Substitutions in a nanobody against a molecular chaperone

The site on this molecular chaperone poses a problem of mixed chemistry. Its helices and loops set greasy side chains and rings, which need close packing, among charged groups, which need water or a polar partner. A nanobody has to accommodate both with its binding loops (CDRs) and the framework beside them. All structures and binding effects here come from computation, and none from measurement.

Target: MTRKTIVSTVEVLGQSDTYTLRELCERGGVNAEFIIELVSYGVIAPVEERPAHQWQFDTLALARLSRAMRLQRDLQLNLPGLAMSLDLLDEVNELRREVARLNQQLSRLIAD

Starting nanobody: EVQLVESGGGLVQAGGSLRLSCVASGIGFRPILMAWYRQPPGNERDWVATIALEILEYADSVKGRFTVSRDNAKNTLYLQMNSLEPEDTATYYCWDYLNNIWGQGTLVTVSS

In silico complex, binder last:
Amino acid sequence: MTRKTIVSTVEVLGQSDTYTLRELCERGGVNAEFIIELVSYGVIAPVEERPAHQWQFDTLALARLSRAMRLQRDLQLNLPGLAMSLDLLDEVNELRREVARLNQQLSRLIAD
Amino acid sequence: EVQLVESGGGLVQAGGSLRLSCVASGIGFRPILMAWYRQPPGNERDWVATIALEILEYADSVKGRFTVSRDNAKNTLYLQMNSLEPEDTATYYCWDYLNNIWGQGTLVTVSS
Repeated sequence: MTRKTIVSTVEVLGQSDTYTLRELCERGGVNAEFIIELVSYGVIAPVEERPAHQWQFDTLALARLSRAMRLQRDLQLNLPGLAMSLDLLDEVNELRREVARLNQQLSRLIAD
Repeated sequence: EVQLVESGGGLVQAGGSLRLSCVASGIGFRPILMAWYRQPPGNERDWVATIALEILEYADSVKGRFTVSRDNAKNTLYLQMNSLEPEDTATYYCWDYLNNIWGQGTLVTVSS
């Protein structure tokens, strides 16, 4: 009996190491104007400083893009609000990692 | 369909100026990301300048001498070329990145 492979209807993003602006628009259904504006506000950044038609975005940029899209959809933030919110979330995550590091150091001292 | 037509090329002496035009036509055209390229005789196309919304980028060889602008009411992209040098001799093309459409080109010849 041959198992049928169900092809996902969501080809949101390619499976390469980086994605061009065209690939984001064609495969991810993302508006080019939005991506360009996010870059202008520093919300996301291409891997290298290049002209826009040569931009490539890595997985870190894609994760921030996904978060920006969710925040815009859910909270209807403008671009400055998106930038501030994502920066604050990054700071919270960094603080959480520092707390975890300090707890690990404390655990090693107590175990001795 | 989208079409791009360049004009404004010609013969000019070194030190002179020219303004190239790229007129876009077609239903649903939006000039989100456009670029100027040039092809010197017997050589490959070289990038000249890119406009992505408010972001302008220029090749090092033309910075300070060339300026990109656009007139959205006329669907026209401009390349103002000042202080022309013989090395600027080329066929100049405009390019719509998202539709991957090139114009026919306009020849610029800069004499000594």

Residues are numbered sequentially along each chain, not by an antibody scheme. At the start, the binder's framework residues Tyr37 and Trp47, with Leu33, Thr50, Trp95 and Tyr97, gather around target His53. CDR1 faces target Ala32 and Glu33, CDR2 extends from target Ile36 to Pro51 and Trp55, and CDR3 reaches target Leu21 and Arg22. Every substitution is in the binder, and each trial is made on the running best and compared with it.

Trial 1. Glu57Asp shortens an acidic CDR2 side chain that packs against target Pro51. Bearing this substitution, the binder is predicted to bind more strongly, and the variant becomes the running best. Asp57 touches the same proline, so the contacts do not explain the gain. A shorter side chain may hold the charge in place with less flexibility to lose.

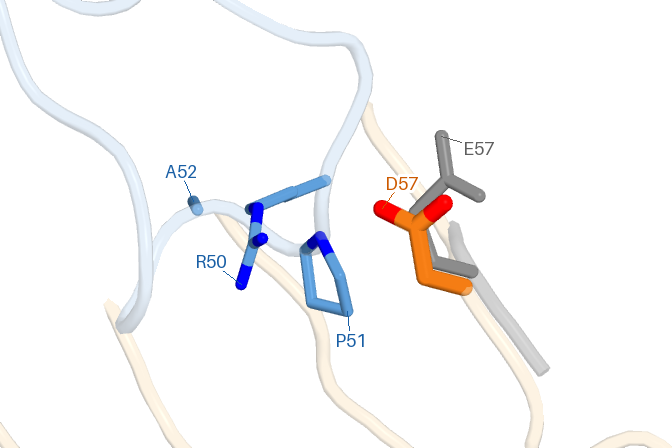
Glu57Asp beside target Arg50, Pro51 and Ala52, with the old side chain gray, the new one orange and target residues blue. These views use one predicted model apiece and draw its polar contacts as dashes; only those that persist from model to model count as bonds in the text.

Trial 2. Asp57Gln puts a longer, neutral amide in place of the acid resting on target Pro51. Model output shows impaired binding, and Asp57 stays. Gln57 packs on target Pro51 and Ala52 and hydrogen bonds to the backbone of Arg50 and Ala52. These added contacts evidently fall short, perhaps because the negative charge matters more.

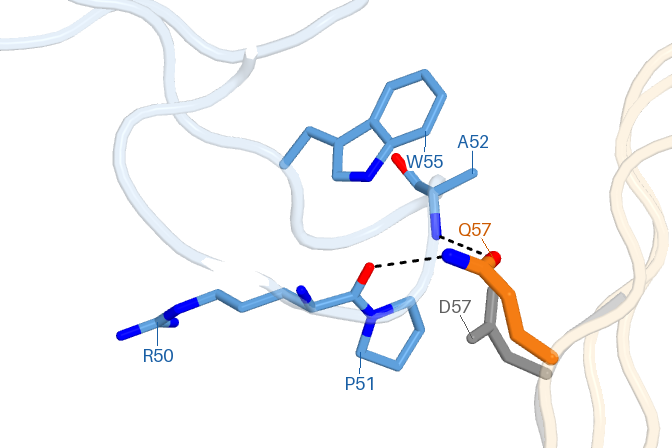
Asp57Gln with target Arg50, Pro51, Ala52 and Trp55.

Trial 3. Ile32Tyr places an aromatic ring in CDR1, where isoleucine lies against target Glu33. The variant is predicted to bind worse and is set aside. Tyr32 still packs on Glu33, but binder Arg30 loses its salt bridge to that glutamate. The larger ring may disturb how the loop sits on the helix.

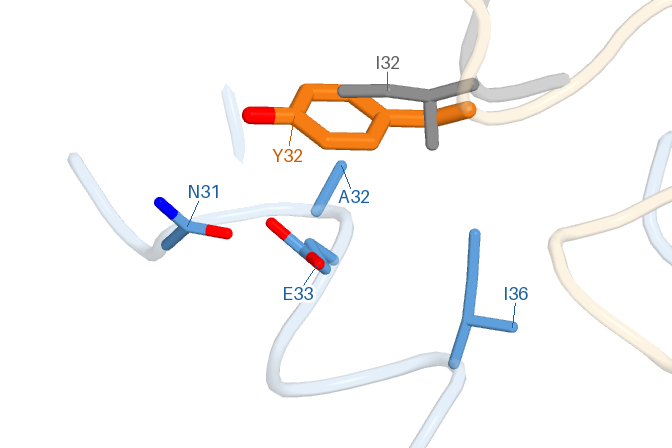
Ile32Tyr with target Asn31, Ala32, Glu33 and Ile36.

Trial 4. Leu33Arg brings a long, charged side chain to a CDR1 position that packs on target Ala52 and His53. With it, predicted binding weakens sharply, and Leu33 is retained. The variant has no reliable bound arrangement. Arginine probably needs more room and more water than this spot offers.

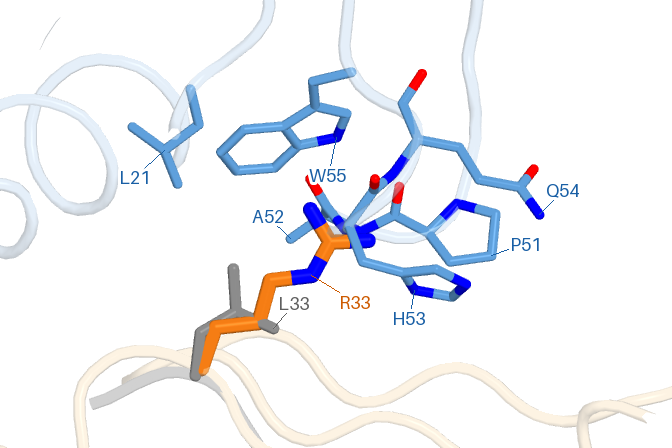
Leu33Arg, overlaid on the earlier design's pose, with target Leu21, Ala52, His53 and Trp55.

Trial 5. Tyr97Arg/Leu98Phe alters neighbors in CDR3. Tyr97 packs on target Leu21, Arg22 and His53 and makes backbone hydrogen bonds with Arg22, while Leu98 touches target Ala32. With both in place, modelled binding is far weaker than for the running best, and neither is kept. The complex cannot be placed with confidence. Trading a ring for a positive charge beside target Arg22 is a plausible cause, though the phenylalanine may contribute.

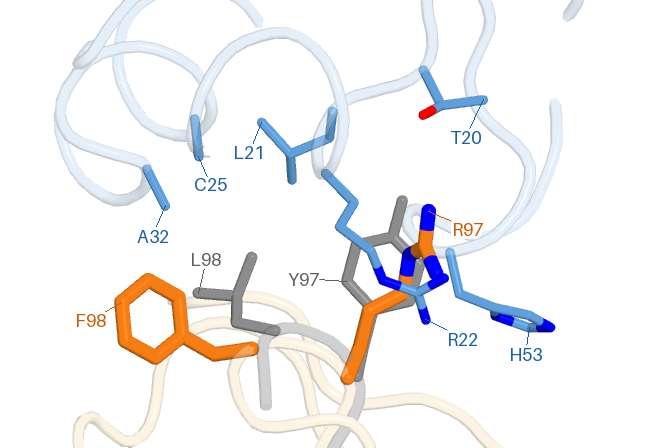
Tyr97Arg/Leu98Phe, overlaid on the earlier design's pose, with target Leu21, Arg22, Ala32 and His53.

Trial 6. Arg30Lys/Tyr97Trp changes the CDR1 arginine that forms a salt bridge with target Glu33 and enlarges the ring lying on target Leu21, Arg22 and His53. Bearing both substitutions, the binder is predicted to bind more strongly, and this becomes the running best. Lys30 only grazes Glu33. Trp97 packs on Leu21 and Arg22, keeps a backbone hydrogen bond to Arg22, and takes over target Ala32 from Leu98. It no longer touches His53, against which binder Thr50 now packs. The broad indole may cover this patch better, but neither substitution is tested alone.

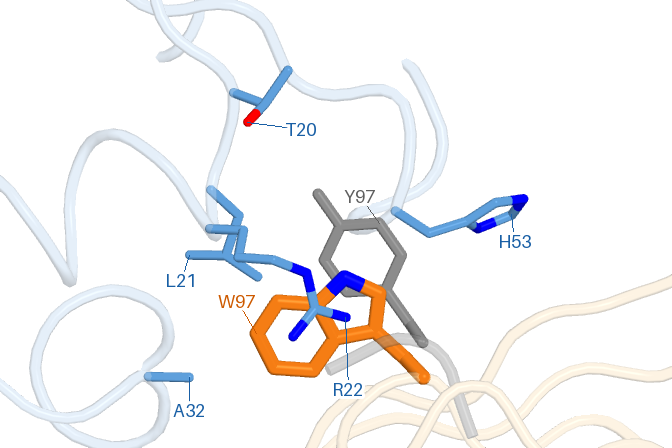
Tyr97Trp with target Leu21, Arg22, Ala32 and His53.

Trial 7. Ala52Met lengthens a small CDR2 side chain that touches target Ile36. Model output indicates severely impaired binding, so alanine stays. No dependable pose emerges. Methionine suits an isoleucine partner chemically, which suggests that the trouble is a lack of space.

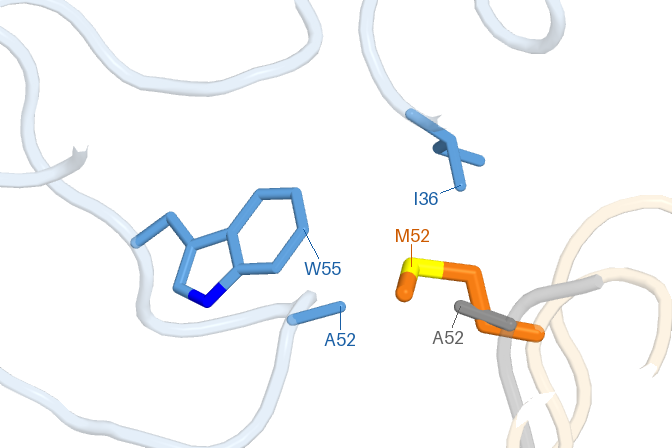
Binder Ala52Met with target Ile36, Ala52 and Trp55.

Trial 8. Leu33Trp swaps the leucine on target Ala52 and His53 for the largest aromatic side chain. The variant is predicted to bind far worse and is dropped. Its position on the target is uncertain. Since tryptophan is uncharged and fares badly like arginine, bulk alone may be enough to spoil the fit.

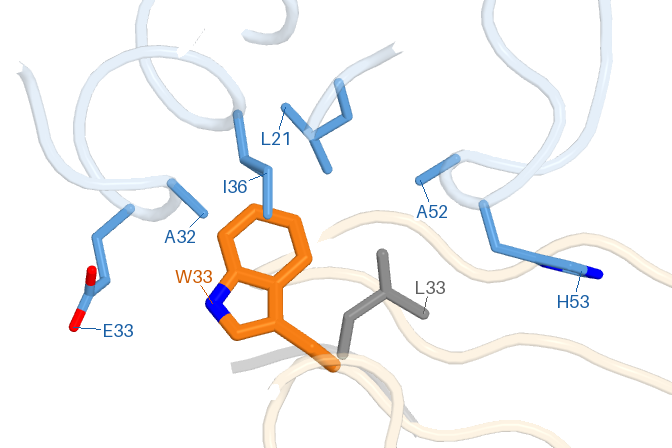
Leu33Trp, overlaid on the earlier design's pose, with target Leu21, Ile36, Ala52 and His53.

Trial 9. Ile32Leu/Thr50Tyr rebranches the side chain on target Glu33 and replaces a CDR2 threonine that both packs on and hydrogen bonds to target His53. With this pair, computed binding weakens greatly, and neither is carried forward. There is no trustworthy complex to inspect. Tyrosine could crowd the histidine and displace the hydrogen-bonding hydroxyl, but its effect cannot be separated from that of Leu32.

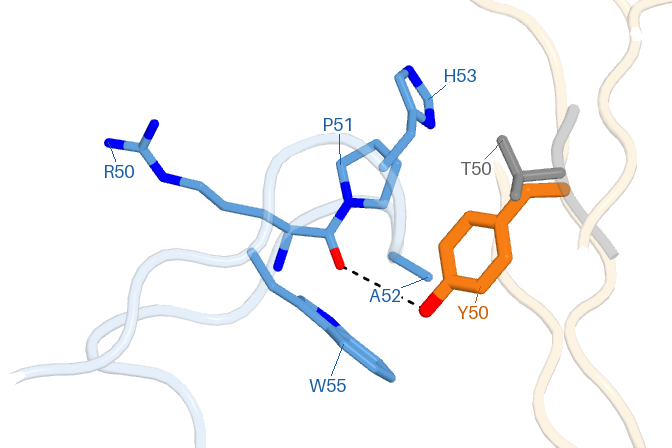
Thr50Tyr with target Pro51, Ala52, His53 and Trp55.

Trial 10. Leu98Ile changes a CDR3 residue whose contact is now a backbone hydrogen bond with target Arg22. With it in place, predicted binding is about the same as for the running best, which keeps Leu98. Ile98 only brushes Arg22, while Trp97 picks up target His53. The side chain at 98 seems to contribute little.

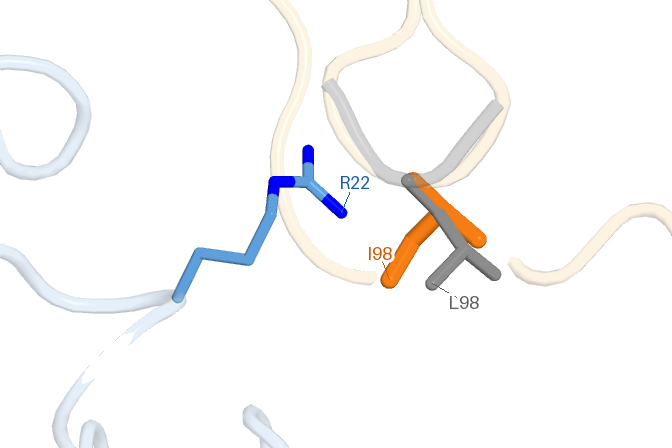
Leu98Ile beside target Arg22.

Trial 11. Leu33Ala trims the side chain on target Ala52 and His53 to a methyl group. Bearing this substitution, the binder is expected to bind less strongly, and leucine stays. Ala33 makes no lasting contact with the target, although Trp97 gains one with His53. A small residue likely leaves a gap, which costs less than the crowding inferred for arginine and tryptophan.

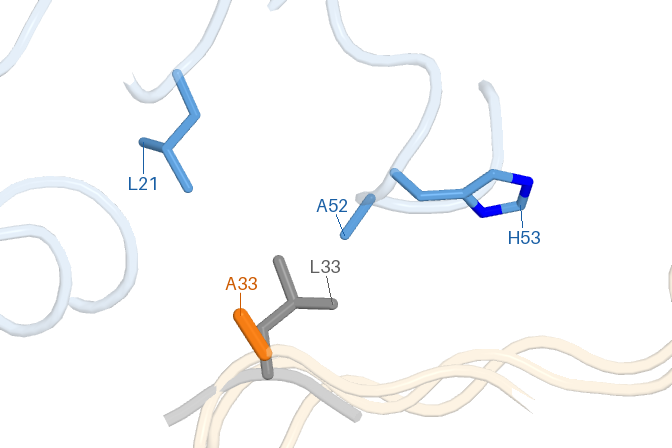
Leu33Ala with target Leu21, Ala52 and His53.

Trial 12. Ile32Lys/Trp95Thr adds a positive charge where isoleucine meets target Glu33 and removes a CDR3 ring that packs on target His53. Model output points to heavily impaired binding, and the pair is discarded. Lys32 packs on target Ala32 and Glu33 and forms a salt bridge with the latter, but Thr95 has no stable contact. Binder Thr50 stops packing on His53, Trp97 shifts from target Leu21 and Ala32 to His53, and Leu98 settles on Leu21 and Arg22. Losing the ring may unsettle the packing around the histidine, though the lysine could share the blame.

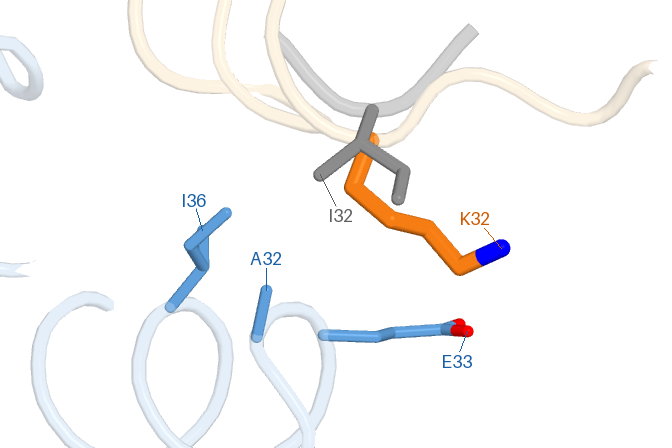
Ile32Lys with target Ala32, Glu33 and Ile36.

Trial 13. Leu33Ser/Ile55Leu makes the residue on target Ala52 and His53 small and polar, and reshapes a CDR2 isoleucine that touches target Ile36 and Trp55. The variant is predicted to bind worse and is not kept. Ser33 falls out of steady contact, and Leu55 retains only Trp55. Binder Trp95 leaves His53, Trp97 gives up Arg22 and gains target Ala52 and His53, and Leu98 reaches target Ala32. A gap at 33 would agree with the alanine result, but Leu55 may also matter.

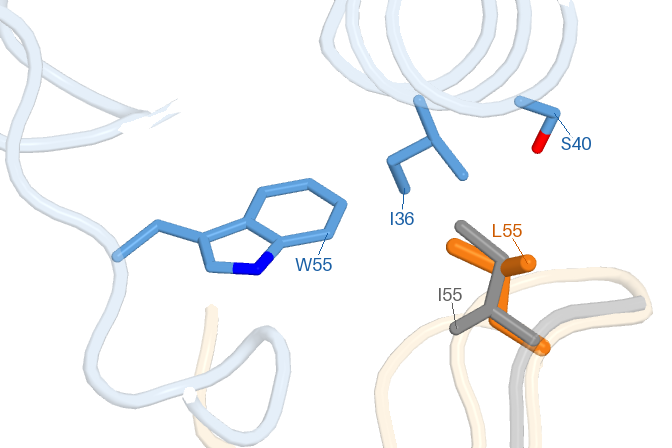
Ile55Leu with target Ile36, Ser40 and Trp55.

Trial 14. Asp57Asn removes the charge from the residue on target Pro51 while nearly preserving its shape. With it, predicted binding weakens markedly, so Asp57 remains. Asn57 still packs on the proline. Together with glutamine, this points to the charge as the useful feature. Attraction to nearby target Arg50 is one possibility, although no salt bridge is seen.

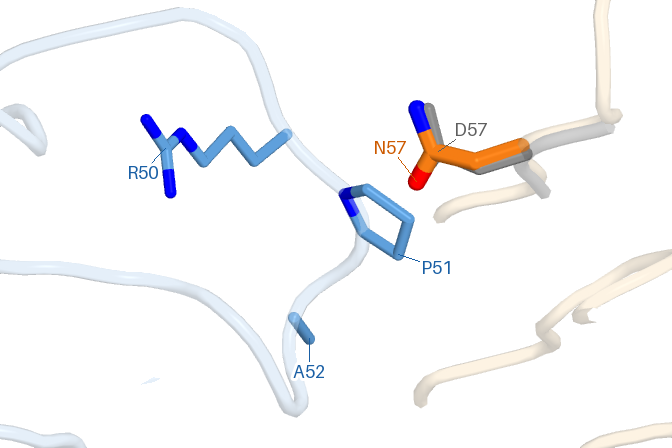
Asp57Asn with target Arg50, Pro51 and Ala52.

Trial 15. Leu98Val shrinks the residue that has a backbone hydrogen bond with target Arg22. With valine in place, modelled binding is on a par with the running best, which is unchanged. Val98 hardly meets Arg22, so neither that bond nor leucine's extra bulk appears essential.

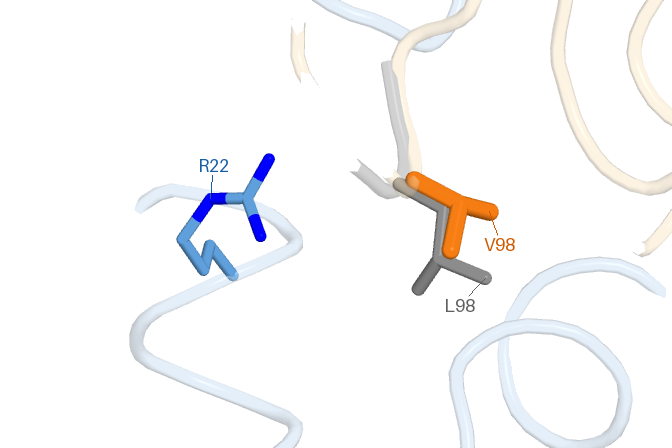
Leu98Val beside target Arg22.

Trial 16. Leu98Glu offers an acid at the same backbone contact with target Arg22. Bearing this substitution, the binder is predicted to bind with essentially unchanged strength, and Leu98 stays. Glu98 makes only a glancing contact and no salt bridge, while Trp97 adds His53. The position probably lies at the rim, where water can satisfy a charge.

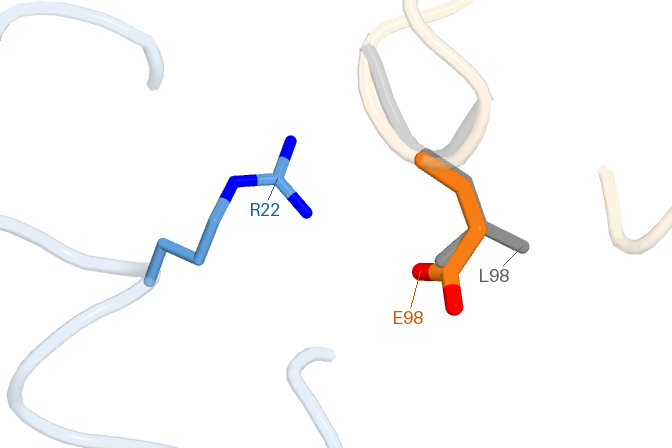
Leu98Glu beside target Arg22.

Trial 17. Ile32Lys/Ile55Trp replaces the isoleucine on target Glu33 and the one on target Ile36 and Trp55. Model output shows greatly impaired binding, and both isoleucines are retained. No convincing bound pose is found. Lys32 allows a pose in trial 12, so an oversized ring at 55 is a reasonable suspect, but both lysine variants fare badly and neither isolates it.

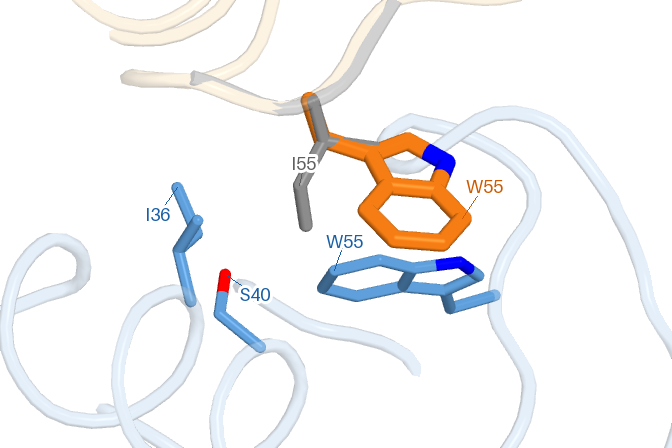
Ile55Trp, overlaid on the earlier design's pose, with target Ile36, Ser40 and Trp55.

Trial 18. Leu33His sets a polar ring where leucine packs on target Ala52 and His53. The variant is predicted to bind far worse and is rejected. Its binding geometry is unresolved. Histidine is not much larger than leucine, so shape and polarity probably count here as well as size.

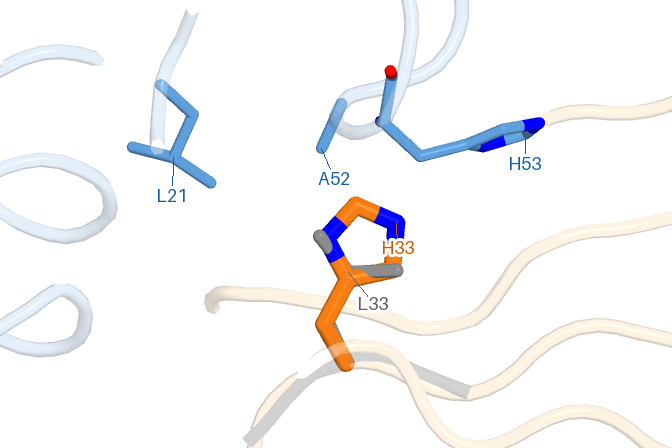
Leu33His, overlaid on the earlier design's pose, with target Leu21, Ala52 and His53.

Trial 19. Asp57Pro exchanges the acid on target Pro51 for a rigid, uncharged ring. With it, computed binding weakens steeply, and Asp57 stays. Pro57 keeps the Pro51 contact and Trp97 gains His53, so the contacts do not account for the drop. Lost charge fits the other results here, and proline may also strain the backbone.

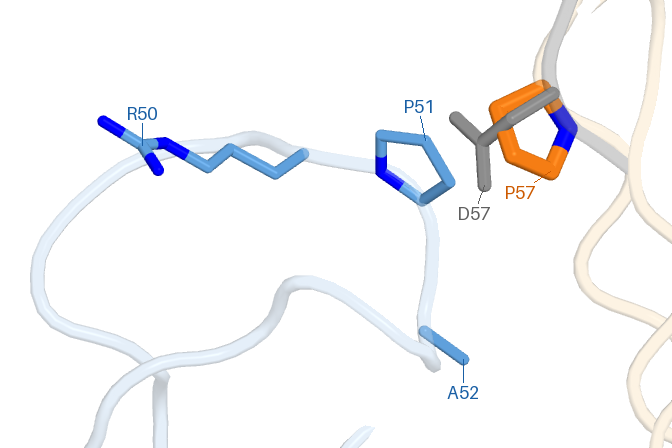
Asp57Pro with target Arg50, Pro51 and Ala52.

The overall best is the design from trial 6, carrying Arg30Lys/Glu57Asp/Tyr97Trp. It is predicted to bind far better than the starting nanobody, with a confidently modelled interface.

Final nanobody: EVQLVESGGGLVQAGGSLRLSCVASGIGFKPILMAWYRQPPGNERDWVATIALEILDYADSVKGRFTVSRDNAKNTLYLQMNSLEPEDTATYYCWDWLNNIWGQGTLVTVSS

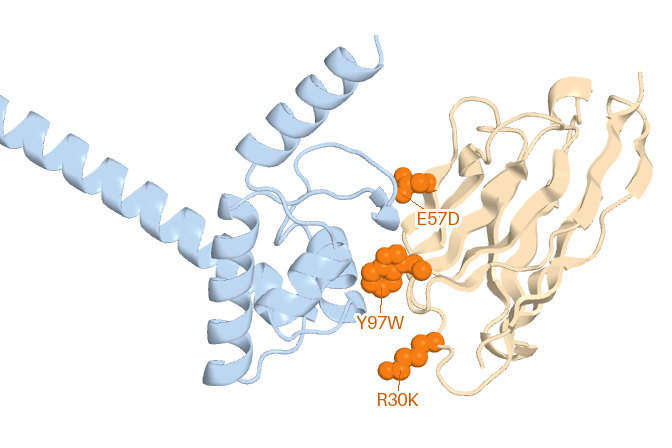
The final complex, with the target pale blue, the binder pale orange and the side chains that differ from the start as orange spheres.

The predictions favor a binder that closely surrounds target His53, with hydrogen bonds from Tyr37 and Thr50 and packing from Leu33, Trp47 and Trp95. At binder position 33 they favor leucine over smaller, bulkier or more polar residues. Thr50 and Trp95 look worth keeping, though each is changed only in a pair, and Tyr37 and Trp47 are never varied.

Around that center, the predictions favor a short acid at binder position 57 beside target Pro51, and a large aromatic at 97 over target Leu21, Arg22 and Ala32, with tryptophan's advantage seen only alongside Lys30. Along the helix bearing target Glu33 and Ile36, the best design uses a small Ala52 and aliphatic Ile32, Leu53 and Ile55. Position 98 tolerates each aliphatic or acidic residue tried alone, and a salt bridge to target Glu33 appears dispensable. The changes to avoid are neutral residues at 57, extra bulk at 32, 33 or 52, and thinner packing around target His53.